User: The target is Pleckstrin homology domain-containing family J member 1.

Target sequence: MRYNERELLSLSRQPAEKAAEILMRVPKKGSVLKKRLVKLVVNFLFYFRTDEAEPIGALLLEHCRITKEEENVFSISFIEEPERKYCFECDSEEQCQEWIEALKRASYEFMRRSLIFYRNEIQKMTGKDPLEQFGISEEARFQLASHKQ

Starting minibinder: SREAAKRMLKNSRRRLKKLKEMRDFLENTEMGRKIAAGILREKQVKGLIEVTKALIRALEQILA

Advisor: Every structure and binding effect discussed here is computed rather than measured.

User: The first step is I35N/I62L. Binder loop residue I35 touches target F44, and I62, in helix 3, touches target M125 and T126. What happens?

Advisor: The pair is predicted to be neutral, so the starting design remains the current lead. N35 leaves target F44 and only grazes R2. L62 keeps both neighbours, plausibly because leucine is similarly hydrophobic.

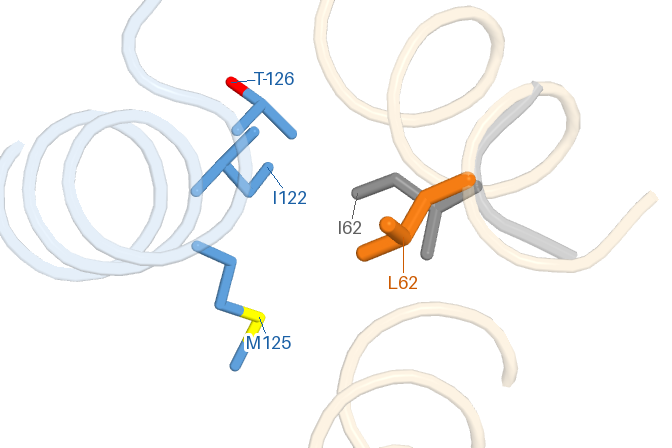
I62L by target I122, M125 and T126, with the old side chain gray, the new orange and target residues blue. Only one of the repeated predictions is pictured each time, with dashes for its possible hydrogen bonds; a bond that most other predictions lack is treated as absent in the text.

User: What about L55Y/A58F in helix 3? L55 sits among target L115, R119, I122 and P130, and A58 meets target F134.

Advisor: Predicted affinity is far lower. The variant cannot be placed reliably, though two aromatic rings may simply overcrowd this face.

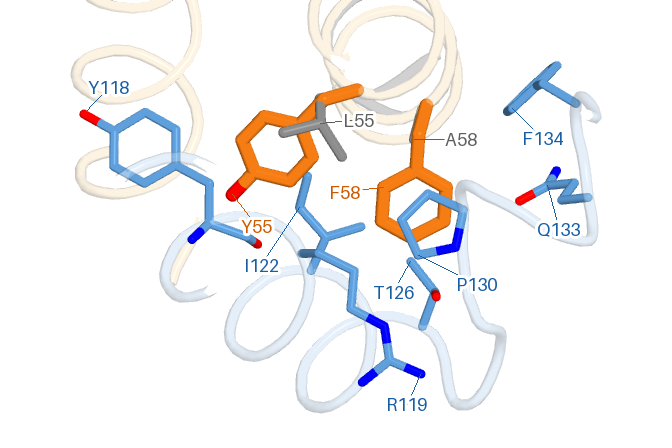
L55Y/A58F overlaid on the earlier pose, near target I122, P130 and F134.

User: And K43S/Q44I/I62E, also in helix 3? K43 grazes target E139 and Q143, Q44 meets target Y108, and I62 rests on target M125 and T126.

Advisor: This is a large predicted loss, with no dependable pose. Putting a charge beside the target's methionine could contribute, but no swap is isolated.

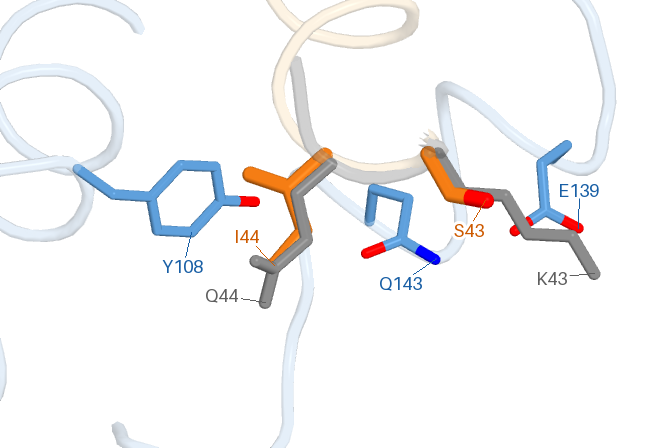
K43S/Q44I overlaid on the earlier pose, near target Y108, E139 and Q143.

User: Next is R15I/Q61E. R15, in helix 1, hydrogen-bonds to target S114 and touches L115. Q61, in helix 3, hydrogen-bonds to target Q133 and touches F134.

Advisor: These swaps are predicted to strengthen binding greatly, giving a new current lead. I15 lies against target M111 and L115, while E61 keeps the glutamine's contacts. That hydrophobic patch probably suits isoleucine better than charged arginine, although either swap could contribute.

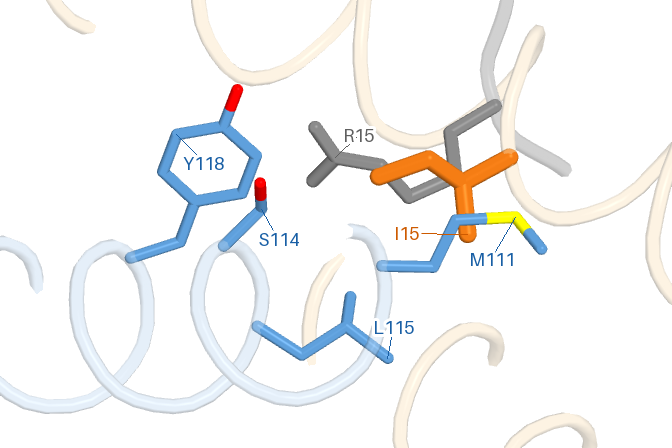
R15I among target M111, S114, L115 and Y118.

User: How about K34R/I35N/G47N? K34, in helix 2, grazes target N4, I35 touches target F44, and G47, in helix 3, hardly reaches target A140.

Advisor: Predicted affinity is higher, and all three carry forward. R34 has no stable contact and N35 only brushes target M1, but N47 meets target E139, A140 and Q143. Filling the space beside glycine is a plausible explanation.

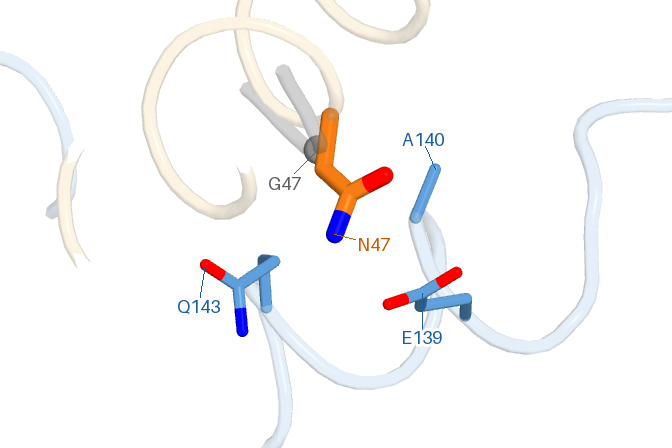
G47N beside target E139, A140 and Q143.

User: What does E21N/K43Q/L48F do? E21, in helix 1, touches target V42, and K43 grazes target E139. L48, in helix 3, contacts target Y108, R112 and L115.

Advisor: It is predicted to be very harmful. N21 nearly loses target V42, and Q43 changes little. F48 adds target Q143 and L144, but binder N47 loses target E139 and Q143, suggesting that the ring disturbs nearby packing.

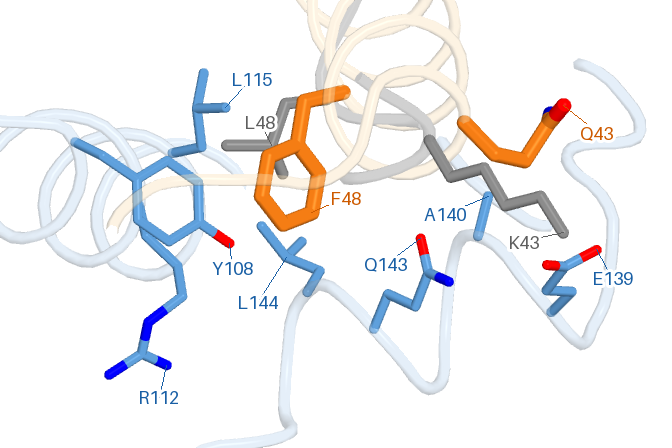
K43Q/L48F near target Y108, R112, E139 and Q143.

User: Consider K18T/N47F. K18, in helix 1, makes a salt bridge to target E17, hydrogen-bonds to V42's backbone and touches A106 and M111. N47 contacts target E139, A140 and Q143.

Advisor: The predicted loss is large, and the pose shifts. F47 keeps the same neighbours, whereas T18 retains only target M111. Short, uncharged threonine probably cannot replace lysine as an anchor.

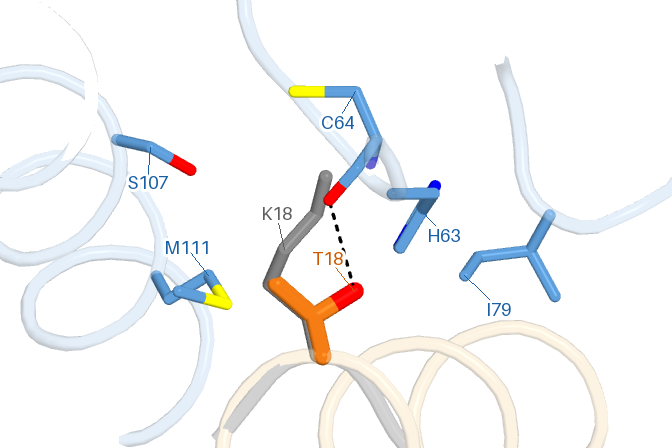
K18T near target H63, S107 and M111, with the old binder overlaid on the new pose.

User: And I15V/T52L? I15 touches target M111 and L115, and T52, in helix 3, shares that leucine.

Advisor: The pair is predicted to weaken binding. L52 still meets target L115, but V15 does not, and binder N11 loses its hydrogen bond to target Y118. Valine may be too short to span the patch.

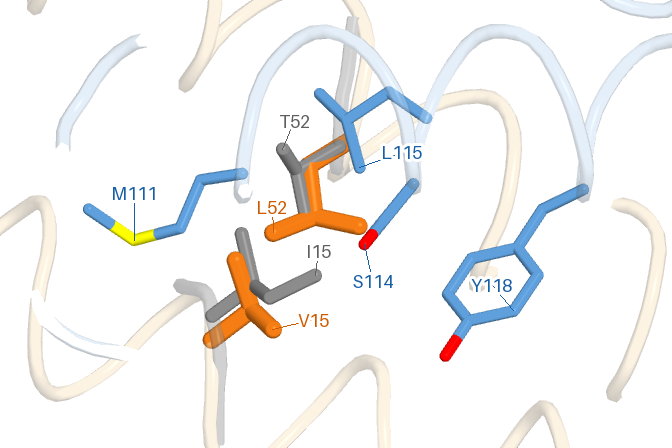
I15V/T52L beside target M111, L115 and Y118.

User: Next comes T29S/A36P. Loop residue T29 touches target E7, while A36, in helix 3, has no lasting target contact.

Advisor: This step is predicted to be beneficial and becomes the current lead. S29 only skims target E7, which binder F25 now reaches, and P36 stays off the target. The contacts do not clearly explain the gain.

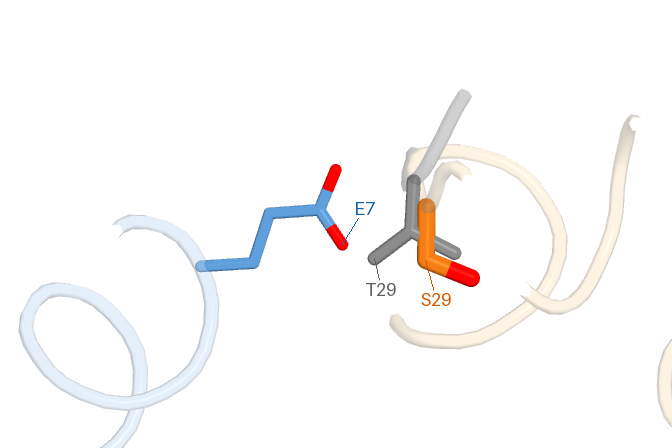
T29S beside target E7.

User: What about S29K/R41I? S29 skims target E7, and R41, in helix 3, leans on target Y108.

Advisor: Predicted affinity is lower. K29 contacts target E7, but I41 loses target Y108, perhaps because isoleucine lacks arginine's reach.

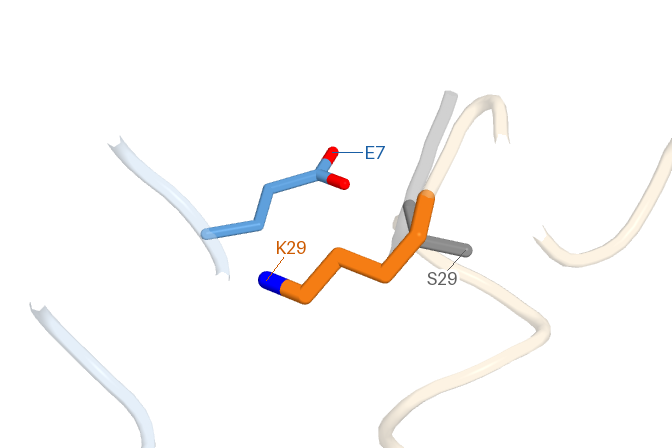
S29K beside target E7.

User: And V51F/A54L in helix 3? V51 sits among target L131, A140 and L144, and A54 meets target F134 and I136.

Advisor: They are predicted to be deleterious. L54 keeps its neighbours, and F51 reaches further, to target L115, I116 and R119, while binder E50 loses target A140. The added bulk may prevent a close fit.

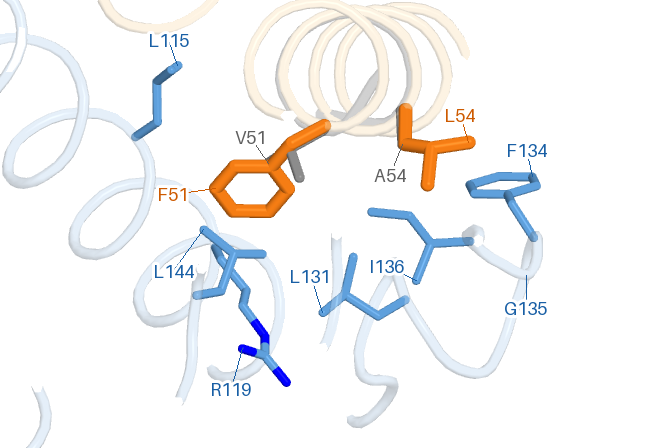
V51F/A54L among target L115, L131, F134 and I136.

User: How does K18F/R41H fare? K18 holds target E17 and the V42 backbone, and R41 touches target Y108.

Advisor: It is predicted to weaken binding sharply. F18 touches target E17 and M111 without either polar bond, and H41 has no stable contact. As with K18T, losing the lysine's charged tip is a likely cause.

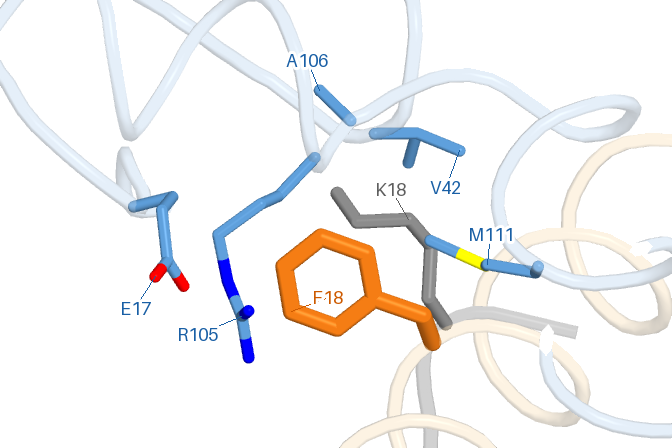
K18F near target E17, V42 and M111.

User: Consider E21D/M31I/R41P. E21 touches target V42, M31 in helix 2 covers target M1, R2 and Y3, and R41 meets target Y108.

Advisor: The result is a predicted loss. D21 scarcely reaches target V42, and I31 moves to target Y3 and N4. Binder positions 41, 44 and 45 all lose target Y108, possibly because proline distorts the helix.

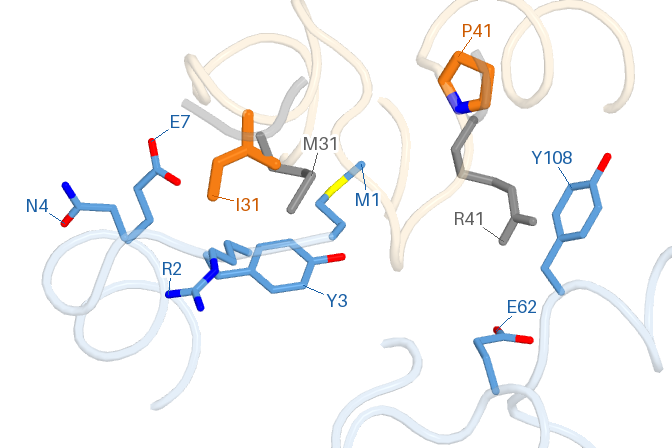
M31I/R41P with target Y3, N4 and Y108.

User: What of F25Y/N28Y in helix 1? F25 nestles among target Y3, E7, L11 and F44, and N28 grazes target E7.

Advisor: Predicted affinity is much lower. Y25 gains a hydrogen bond to target N43 but loses Y3 and E7, while Y28 contacts that glutamate. The hydroxyl at position 25 may pull the ring out of place.

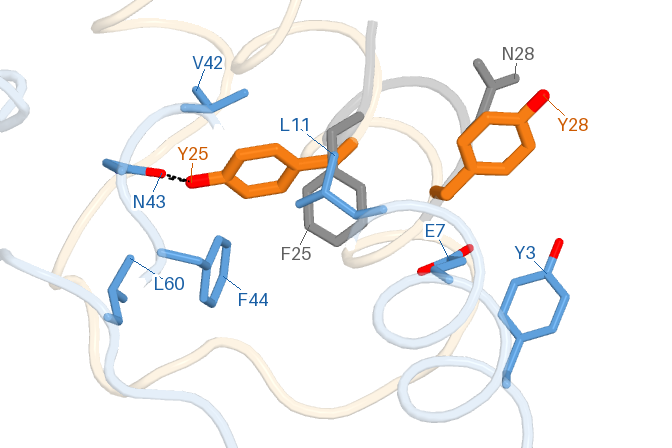
F25Y/N28Y among target E7, L11, N43 and F44.

User: And E21L/A58M? E21 rests on target V42, and A58 now touches target I122.

Advisor: The pair is predicted to be harmful. L21 keeps its contact, and M58 adds target T126, K128, P130, Q133 and F134. However, binder K18 loses its backbone hydrogen bond to target V42, so the extra packing may come at a cost elsewhere.

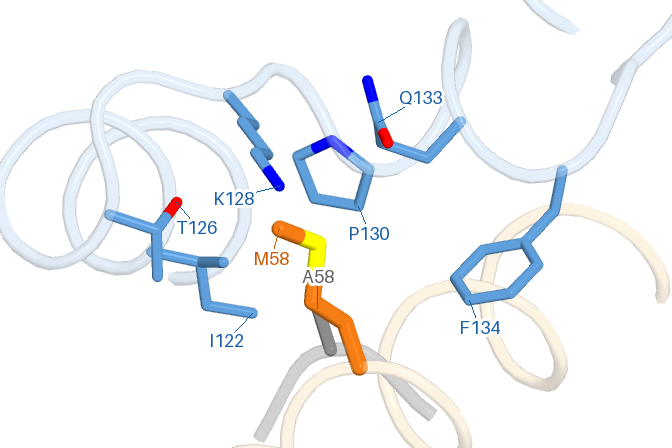
A58M among target I122, T126, P130 and F134.

User: Next is L48E/E50M in helix 3. L48 contacts target Y108, R112, L115 and Q143. E50 hydrogen-bonds to target S137 and touches I136 and A140.

Advisor: These swaps are predicted to weaken binding. E48 hydrogen-bonds to target Y108 but loses R112 and Q143, and M50 only brushes target I136. Charge in a leucine's site and the lost serine bonds probably both matter.

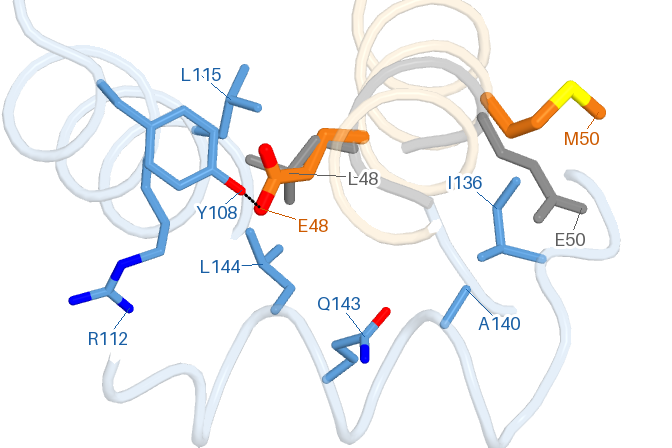
L48E/E50M near target Y108, L115 and I136.

User: What about I15L/R57A? I15 touches target M111 and L115, and R57, in helix 3, touches target F134.

Advisor: Predicted affinity is lower. Both keep their contacts and L15 adds target Y118, yet binder K18 and E21 lose target V42. Leucine's different branching may nudge helix 1, though the local contacts leave the cause unclear.

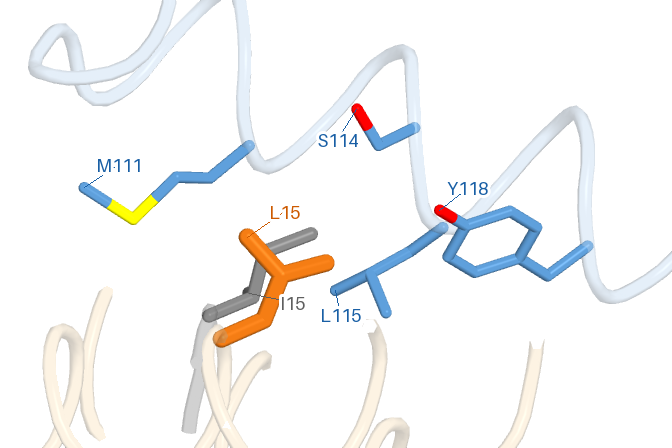
I15L beside target M111, L115 and Y118.

User: And L19Y/E30R? L19, in helix 1, meets target M111, and the backbone of E30, in helix 2, hydrogen-bonds to target E7.

Advisor: They are predicted to be strongly deleterious. Y19 adds target Y108 and a hydrogen bond to R112's backbone, while R30 only grazes target E7. Binder Q44 loses target Y108, suggesting that the new ring intrudes on existing packing.

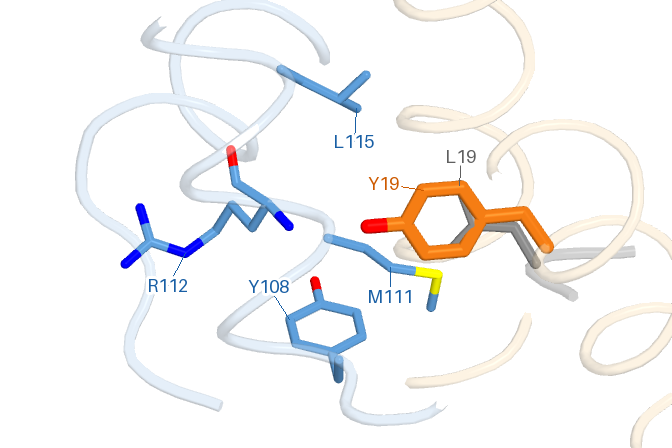
L19Y among target Y108, M111 and R112.

User: How about E21V/L26E in helix 1? E21 touches target V42, and L26 brushes target Y3.

Advisor: This gives a predicted loss. V21 keeps its contact and E26 hydrogen-bonds to target Y3, but binder K18 loses target V42 and A106, and binder L19 loses target M111. The new bond apparently does not compensate.

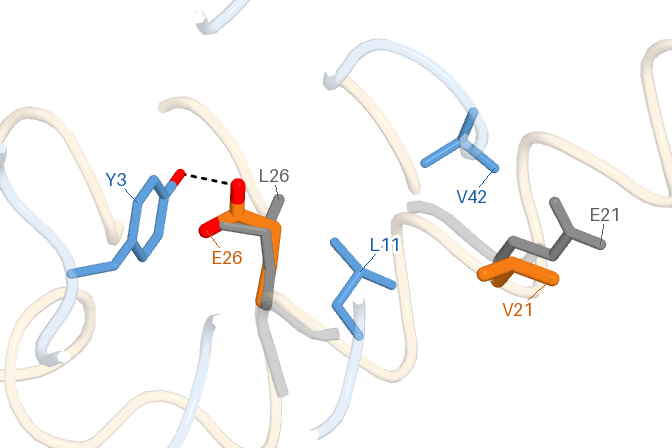
E21V/L26E near target Y3, L11 and V42.

User: Which design comes out best, and what does this target want?

Advisor: The best carries R15I/T29S/K34R/I35N/A36P/G47N/Q61E, and its predicted affinity is far higher than the starting design's.

Final sequence: SREAAKRMLKNSRRILKKLKEMRDFLENSEMGRRNPAGILREKQVKNLIEVTKALIRALEEILA

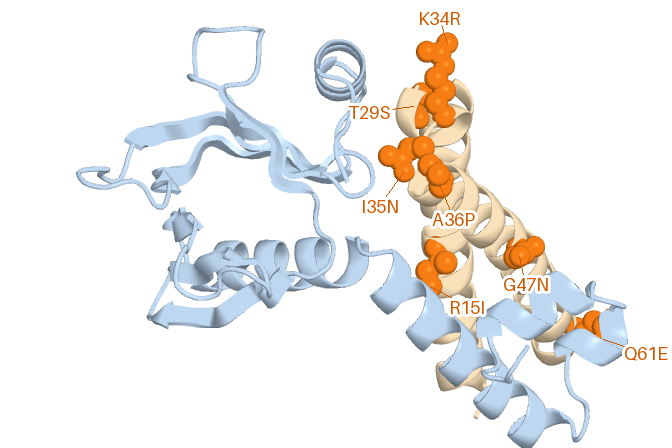
The final complex, with the target pale blue, the binder pale orange and side chains changed from the start as orange spheres.

Because the swaps come in groups, individual preferences are inferences. In binder helix 1, the predictions favor isoleucine at 15 against target M111 and L115, lysine at 18 for target E17 and the V42 backbone, leucine at 19, and phenylalanine at 25 by target L11 and F44.

In helix 3, they favor arginine at 41 reaching target Y108, asparagine at 47 by target Q143, and glutamate at 50 bonding to target S137. Aliphatic binder residues L48, V51 and L55 cover the hydrophobic surface around target L115, I122 and L131, with small alanines at 54 and 58.

The predictions disfavor new aromatic rings in the packed interface, charge at 48 or 62, and replacing binder K18. Here, larger side chains often gain contacts while predicted affinity falls.